A lone phenylalanine stands among the lysines and arginines of the site considered here, on the plasmid stabilization system protein ParE from Parapedobacter. The binder is an antibody Fv. Every structure and every effect on binding described below is predicted by computation, not measured.

Target sequence: MSLEIHYTPKAKKSLQFLHAFITEKFGKRPADKFIREAEKTILLLKEQPYLFKKSELGEHIRLGLISRYTSFLYEVTNTRIILHFFWDNRQEPFYD

Starting Fv: VH: EVQLVESGGGLVQPKGSLKLSCAASGFTFSDFPMNWVRQAPGKGLEWVARIYDKYDSYVTYYADSVKDRFTISRDDSQSMLYLQMNNLKTEDTAMYYCVRDYKTYWGQGTSVTVSS VL: DIQMTQSPASLSASVGETVTITCRASGNIDLDLAWFQQKQGKSPQLLVYNADSLKDGVPSRFSGSGSGTQYSLKINSLQPEDFGSYYCQHDDEERWTFGGGTKLEIK

Folding the sequences together gives this model.
Amino acid sequence: MSLEIHYTPKAKKSLQFLHAFITEKFGKRPADKFIREAEKTILLLKEQPYLFKKSELGEHIRLGLISRYTSFLYEVTNTRIILHFFWDNRQEPFYD
Amino acid sequence: EVQLVESGGGLVQPKGSLKLSCAASGFTFSDFPMNWVRQAPGKGLEWVARIYDKYDSYVTYYADSVKDRFTISRDDSQSMLYLQMNNLKTEDTAMYYCVRDYKTYWGQGTSVTVSS
Amino acid sequence: DIQMTQSPASLSASVGETVTITCRASGNIDLDLAWFQQKQGKSPQLLVYNADSLKDGVPSRFSGSGSGTQYSLKINSLQPEDFGSYYCQHDDEERWTFGGGTKLEIK
């Protein structure tokens, strides 16, 4: 059973911003590797939607890990894996 | 301007000790993993050791050939990288480079000769 | 541990020729491969990272390719400044492993 991957507008924006942040601060080499690792993790998630633990941020929200610094929030519905937000632990939180 | 300046190389006898230094400037040193890479005369490149940044609690890794003899360390307050080399062998003779990870940058190297 | 086997060890070529240097890993390294150039008497310089990504400022006549255990660096239309030594590197999170190097000399 393979669920459809859906990026929310906030997920798309945070992914782009994170790539830019890592590029500026740490260089293009780790930034491009982050994108590659994110793609691998999301493909794995299609096969194992419940791989990562539930988050305290919402009833259906799960906390995914891409690397030692980067994480994302996602949700599993009957038909979709909804990607909500990506962040890097080395940056300031920017909720709201 | 990024600079990495190695120092502390020289001539040392087998089983001796030597401490290499690398002075970093022009970037936020504490944000980057750092490495030592060596090159024996007329030979290729050999990775020696790595120390991670503050975000990974400065975890260290070593090539098997130097493990338990060499210690990599850093002082972020002074922007310094170090390599303590103990029980030196003639095969440790090389140019030693300080290398920044991520945004890759190589110093010019410092020469170590281990000879009796 | 991953071992990197680089070939050829030396290569003679003329300006304007196209050359290819290969690097074989003893196991799958999943695109974690870089290429470095070292000119005589100088420190190495990064050319390619993540197997096929060109570092900014590197001429487009350089290209990297490969996957799994097999990787290549191709230099089209050699220029005089391209002569020197080339190294592949497995870029792992714990350790680096360099290939034995390729000395590229003018014919």
């Amino acid at each position: 059973m393979s669920l459809e991957i859906h990026y929310t507008p906030k997920a798309k924006k945070s992914l782009q911003f994170l790539h830019a942040f890592i590029t500026e601060k740490f260089g293009k080499r780790p930034a491009d590797k982050f994108i590659r690792e994110a793609e691998k993790t999301i493909l794995l998630l299609k096969e194992q939607p419940y791989l990562f633990k539930k988050s305290e941020l919402g009833e259906h929200i799960r906390l995914g890990l891409i690397s030692r610094y980067t994480s994302f929030l996602y949700e599993v519905t009957n038909t979709r894996i909804i990607l909500h937000f990506f962040w890097d632990n080395r940056q300031e939180p920017f909720y709201d | 301007e990024v600079q990495l300046v190695e120092s502390g190389g020289g001539l040392v006898q087998p089983k001796g000790s030597l401490k290499l230094s690398c002075a970093a400037s022009g970037f936020t040193f504490s944000d980057f993993p750092m490495n030592w890479v060596r090159q024996a005369p007329g030979k290729g490149l050999e990775w020696v050791a790595r120390i991670y940044d503050k975000y990974d609690s400065y975890v260290t890794y070593y090539a098997d050939s130097v493990k338990d003899r060499f210690t990599i360390s850093r002082d972020d307050s002074q922007s310094m990288l170090y390599l303590q080399m103990n029980n030196l062998k003639t095969e440790d003779t090389a140019m030693y480079y300080c290398v920044r990870d991520y945004k890759t940058y190589w110093g010019q190297g410092t020469s170590v000769t281990v000879s009796s | 541990d991953i071992q990197m086997t680089q070939s050829p060890a030396s290569l003679s070529a003329s300006v304007g020729e196209t050359v290819t240097i290969t690097c074989r890993a003893s196991g799958n390294i999943d695109l974690d491969l870089a290429w470095f150039q070292q000119k005589q008497g100088k420190s190495p310089q990064l050319l390619v990272y993540n197997a096929d990504s060109l570092k900014d400022g590197v001429p487009s006549r350089f290209s990297g390719s490969g996957s799994g255990t097999q990787y290549s660096l191709k230099i089209n239309s050699l220029q005089p400044e391209d002569f020197g030594s080339y190294y592949c590197q497995h870029d792992d999170e714990e350790r680096w492993t360099f290939g034995g190097g390729t000395k590229l000399e003018i014919k």

Numbering is sequential along each chain, without an antibody scheme. Binder residues are marked heavy-chain or light-chain, and unmarked ones, such as that phenylalanine, F26, belong to the target. Each candidate is compared with the parent sequence, the best design so far.

## Light-chain L31→F

Light-chain L31, in CDR-L1, rests against R36. With phenylalanine here, predicted binding is far weaker, and the parent sequence stays. The complex cannot be modelled reliably, so a ring too bulky for this spot is only a possible explanation.

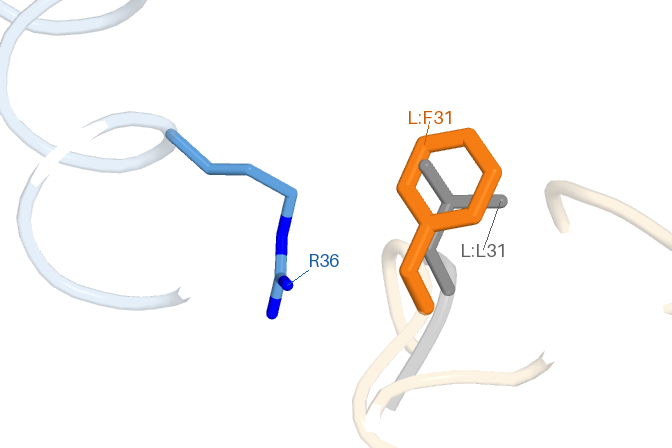
Light-chain L31→F beside target R36, with the old side chain gray, the new one orange and target residues blue. The close-ups each come from a single predicted structure, whose polar contacts are dashed; some don't hold up in repeat predictions, and the text doesn't count them.

## Heavy-chain Y102→T

Threonine replaces heavy-chain Y102, a CDR-H3 residue lying against F26 and P30. The predicted loss is large. No dependable arrangement of the complex emerges, plausibly because threonine cannot cover this nonpolar patch as the ring does.

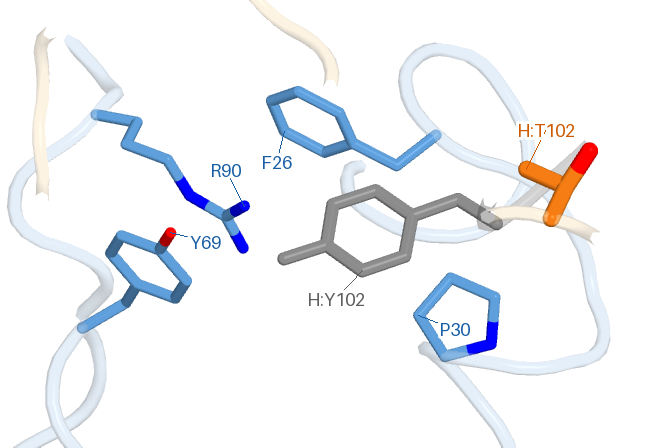
Heavy-chain Y102→T, laid onto the parent sequence's pose, near target F26 and P30.

## Heavy-chain K103→E

Heavy-chain K103, also in CDR-H3, touches F26 and G27 and hydrogen-bonds to the E24 backbone. The glutamate candidate is predicted to bind better and becomes the parent sequence. The new residue stays against G27 and bonds to the K28 backbone, although some heavy-chain contacts with Y69 lapse. A negative charge probably suits this basic stretch better than a positive one.

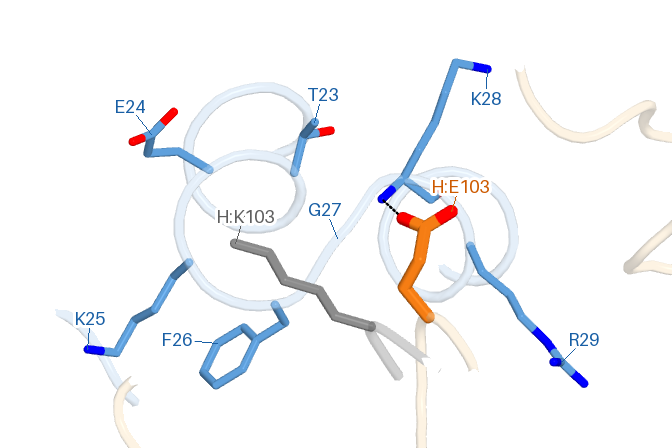
Heavy-chain K103→E along target residues T23 to R29.

## Heavy-chain F32→D

In CDR-H1, heavy-chain F32 leans on F26. Aspartate leaves predicted binding about the same and is not kept. It makes no lasting target contact, but new contacts elsewhere, including heavy-chain D31 and Y55 against K25, may compensate.

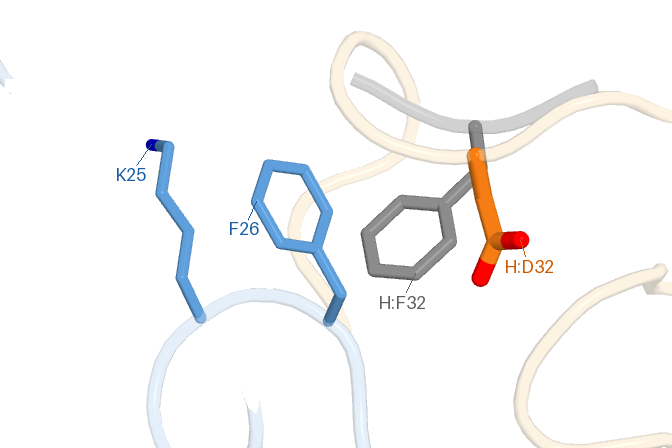
Heavy-chain F32→D near target K25 and F26.

## Heavy-chain Y102→P

This mutation puts proline in place of the heavy-chain tyrosine covering F26 and P30. The candidate is expected to be a much weaker binder. Proline reaches only P30, and heavy-chain E103 loses its bond to the K28 backbone, suggesting both lost packing and a disturbed loop.

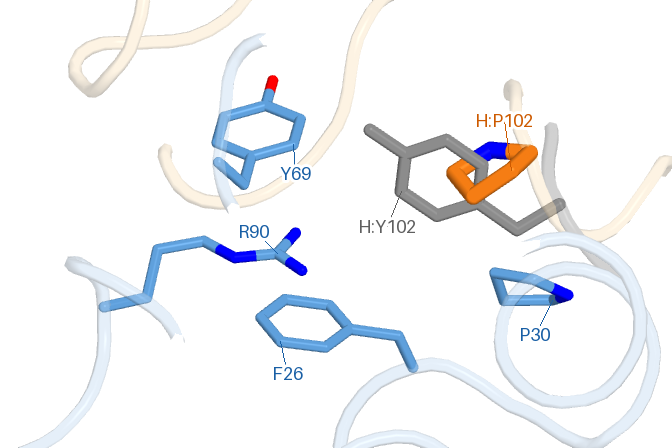
Heavy-chain Y102→P with target F26, P30, Y69 and R90.

## Light-chain Y49→N

Light-chain Y49, a framework residue, now lies against R29 and D32 and hydrogen-bonds to the latter. Asparagine brings a predicted loss. It bonds to R29 but leaves D32, and the salt bridge from light-chain D91 to R29 disappears. These changes may outweigh the new hydrogen bonds made by light-chain N50.

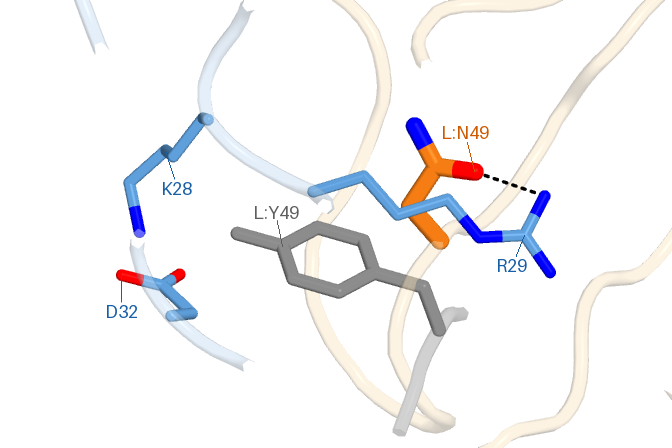
Light-chain Y49→N near target K28, R29 and D32.

## Light-chain L31→Q, D32→G and Y49→L

In the parent sequence, light-chain L31 contacts R36, light-chain D32 forms salt bridges with K33 and R36, and light-chain Y49 meets the target's R29 and D32. With glutamine, glycine and leucine respectively, the Fv is predicted to bind worse. Glutamine hydrogen-bonds to R36 and leucine touches K28 and R29, while glycine holds no stable contact. Losing the acid is a plausible cause, but the mutations cannot be separated.

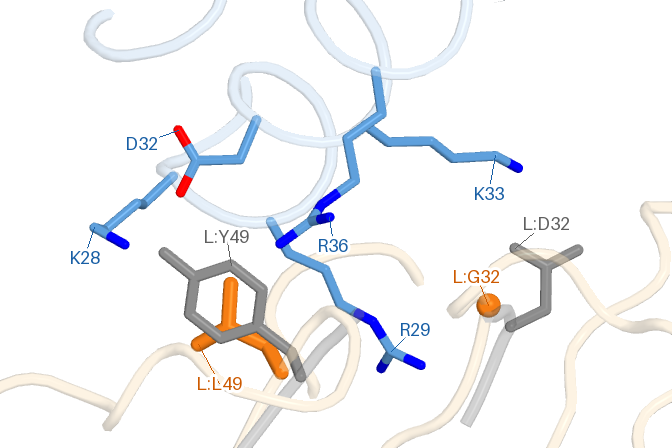
Light-chain Y49→L and D32→G with target K28, R29, D32, K33 and R36.

## Heavy-chain D53→P and E103→D, light-chain Y49→H

Heavy-chain D53, in CDR-H2, has no persistent partner at this stage. Heavy-chain E103 meets G27 and the K28 backbone, and light-chain Y49 meets R29 and D32. Changing them to proline, aspartate and histidine gives a predicted gain, and all three mutations enter the parent sequence.

Proline likewise has no persistent partner. Aspartate adds packing against R29 and a bond to its backbone, while histidine settles on K28 and R29, and light-chain N50 gains bonds to the R29 backbone and R36. A closer fit around R29 may be responsible, though this candidate alone credits no single mutation.

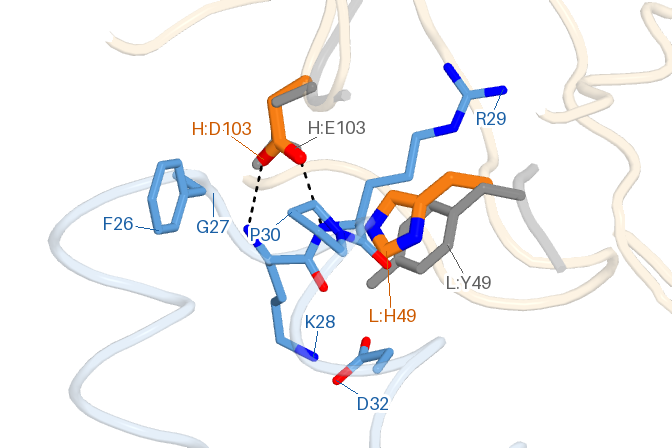
Heavy-chain E103→D and light-chain Y49→H around target F26 to P30 and D32.

## Heavy-chain D31→N

Heavy-chain D31, in CDR-H1, forms a salt bridge with K25. Predicted binding is weaker with asparagine. The amide touches K25 and F26 but cannot form an ion pair, and its similar size points to charge as the missing feature.

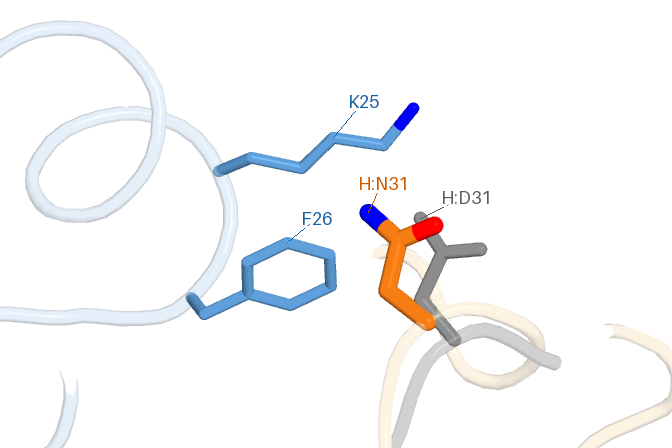
Heavy-chain D31→N beside target K25 and F26.

## Heavy-chain Y55→K

Lysine replaces heavy-chain Y55, which rests on Y69 and R90 from CDR-H2. Predicted binding is essentially unchanged, so tyrosine stays. Lysine lies along N89 and R90 and bonds to the N89 backbone, apparently an even trade.

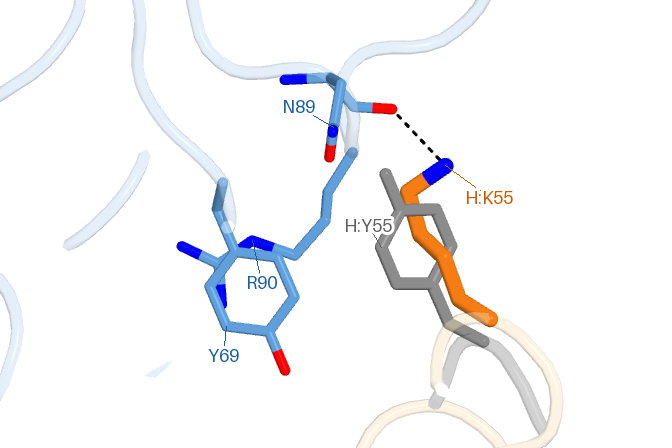
Heavy-chain Y55→K among target Y69, N89 and R90.

## Heavy-chain D103→T

Heavy-chain D103 sits against G27 and R29 and bonds to the backbone of K28 and R29. With threonine, the candidate is predicted to bind far worse. Only the R29 backbone bond survives, so a neutral hydroxyl seems a poor substitute for the carboxylate.

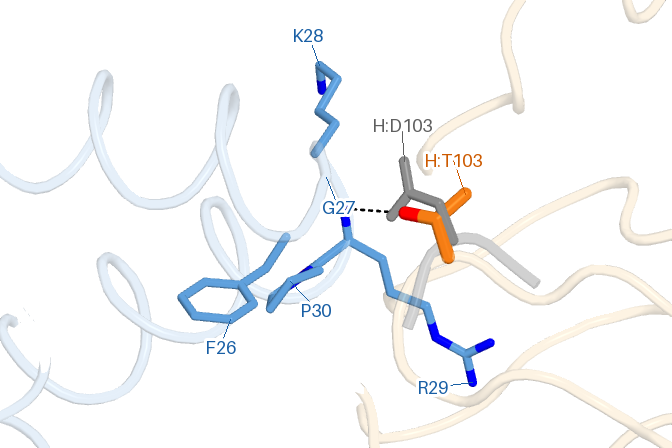
Heavy-chain D103→T along target F26 to P30.

## Heavy-chain D103→E

Returning heavy-chain D103 to glutamate lengthens the acid that contacts G27, K28 and R29. The result is a predicted loss. The backbone bonds remain, but packing against R29 goes. Since charge is constant, the shorter side chain probably fits better, which supports a role for aspartate in the earlier combined gain.

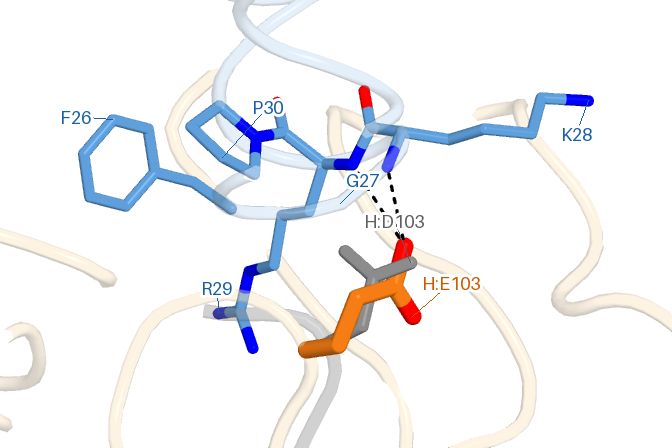
Heavy-chain D103→E beside target G27, K28 and R29.

## Heavy-chain Y55→R and D103→N, light-chain D30→S

Heavy-chain Y55 touches Y69 and R90, heavy-chain D103 engages G27 to R29, and light-chain D30, in CDR-L1, pairs with K40 and bonds through its backbone to R36. Substituting arginine, asparagine and serine makes predicted binding much weaker. There is no trustworthy model of the new contacts. Removing acids while adding a base probably disfavors this positive surface, but each mutation's share is unknown.

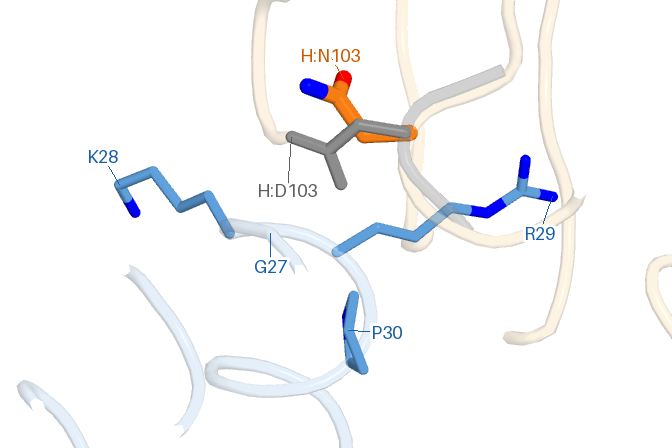
Heavy-chain D103→N, laid onto the parent sequence's pose, near target G27 to P30.

## Heavy-chain Y102→R

Heavy-chain Y102 covers F26 and P30, and its backbone now bonds to R29. Arginine causes a large predicted loss. It keeps only P30, and heavy-chain D103 no longer rests on R29. Taken with threonine and proline, this suggests that the aromatic ring against F26 is hard to replace.

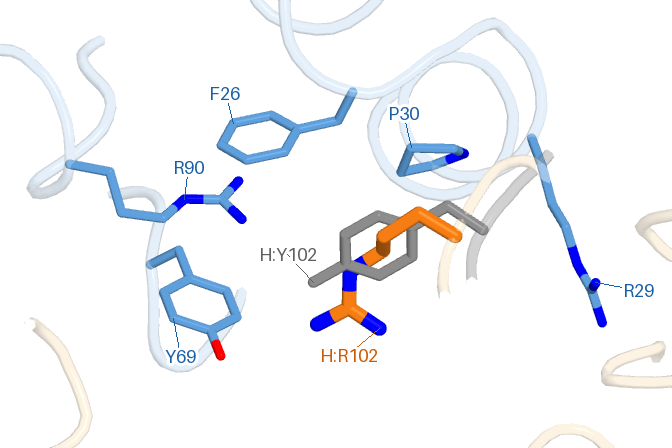
Heavy-chain Y102→R near target F26, R29 and P30.

## Heavy-chain D31→T

Here threonine replaces heavy-chain D31, the salt-bridge partner of K25. This Fv is expected to be a weaker binder. Threonine only grazes K25 and F26 and, as with asparagine, the missing charge is the likely cost.

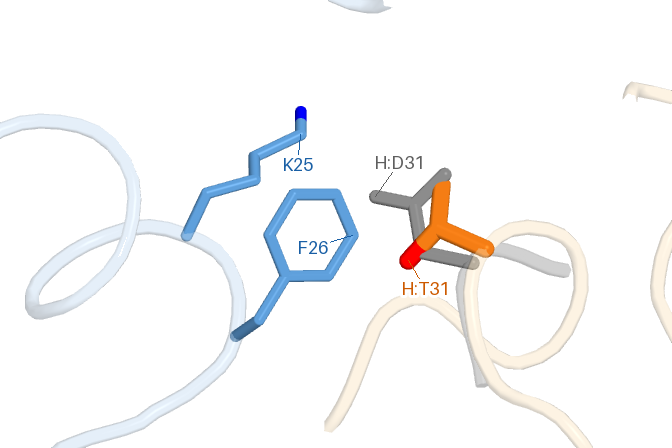
Heavy-chain D31→T beside target K25 and F26.

## Light-chain A34→T

Light-chain A34, in CDR-L1, is just within reach of R29. Threonine yields neither a clear predicted gain nor a loss, and alanine is retained. The new side chain presses against R29 and hydrogen-bonds to it, so the contacts do not explain the flat outcome.

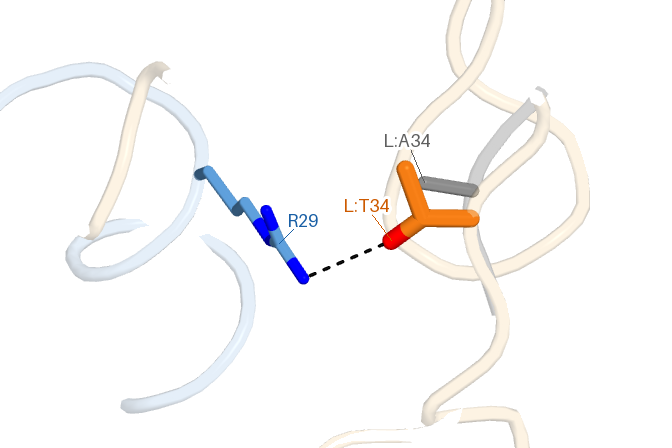
Light-chain A34→T next to target R29.

## Light-chain S53→R

Light-chain S53, in CDR-L2, makes only glancing contact with the target's D32. Predicted binding is stronger with arginine, and the mutation is carried forward. Arginine forms a salt bridge with D32, probably because it has both the reach and the charge that serine lacks.

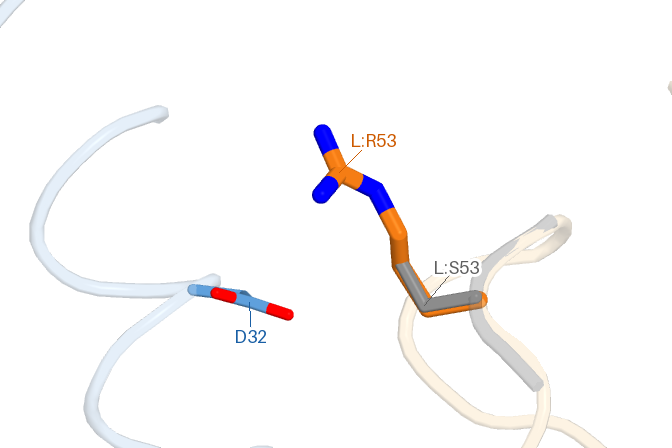
Light-chain S53→R facing target D32.

## What the site favors

The best design carries heavy-chain D53→P and K103→D with light-chain Y49→H and S53→R. It is predicted to bind far better than the starting Fv, and its interface is modelled with confidence.

Final Fv: VH: EVQLVESGGGLVQPKGSLKLSCAASGFTFSDFPMNWVRQAPGKGLEWVARIYPKYDSYVTYYADSVKDRFTISRDDSQSMLYLQMNNLKTEDTAMYYCVRDYDTYWGQGTSVTVSS VL: DIQMTQSPASLSASVGETVTITCRASGNIDLDLAWFQQKQGKSPQLLVHNADRLKDGVPSRFSGSGSGTQYSLKINSLQPEDFGSYYCQHDDEERWTFGGGTKLEIK

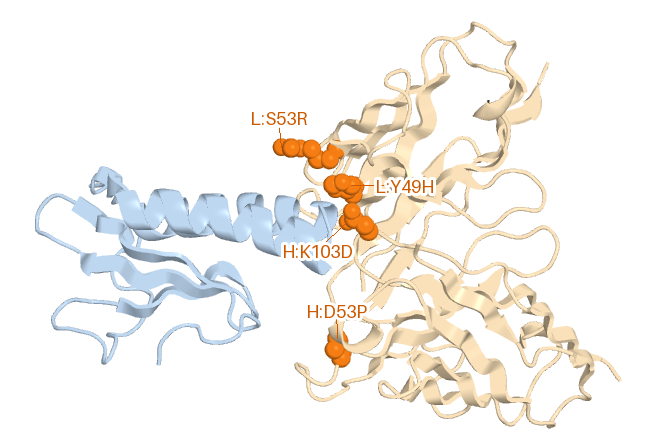
The whole final complex, with the target pale blue, the binder pale orange and side chains that differ from the start as orange spheres.

The predictions favor an interface centered on CDR-H3, with the ring of heavy-chain Y102 over F26 and P30 and a short acid, heavy-chain D103, against the backbone of K28 and R29. Around this core they favor locally matched charges: heavy-chain D31 for K25, and light-chain R53 for the acidic D32. Light-chain D30 and D32 fit the same pattern opposite K40, K33 and R36, although they are mutated only in combinations. Histidine at light-chain position 49 and proline at heavy-chain position 53 also lack individual tests.

Heavy-chain positions 32 and 55 and light-chain position 34 each tolerate the single substitution tried. The predictions argue against losing the ring at heavy-chain 102, neutralizing heavy-chain 31 or 103, lengthening the acid at heavy-chain 103, and placing phenylalanine at light-chain 31 or asparagine at light-chain 49.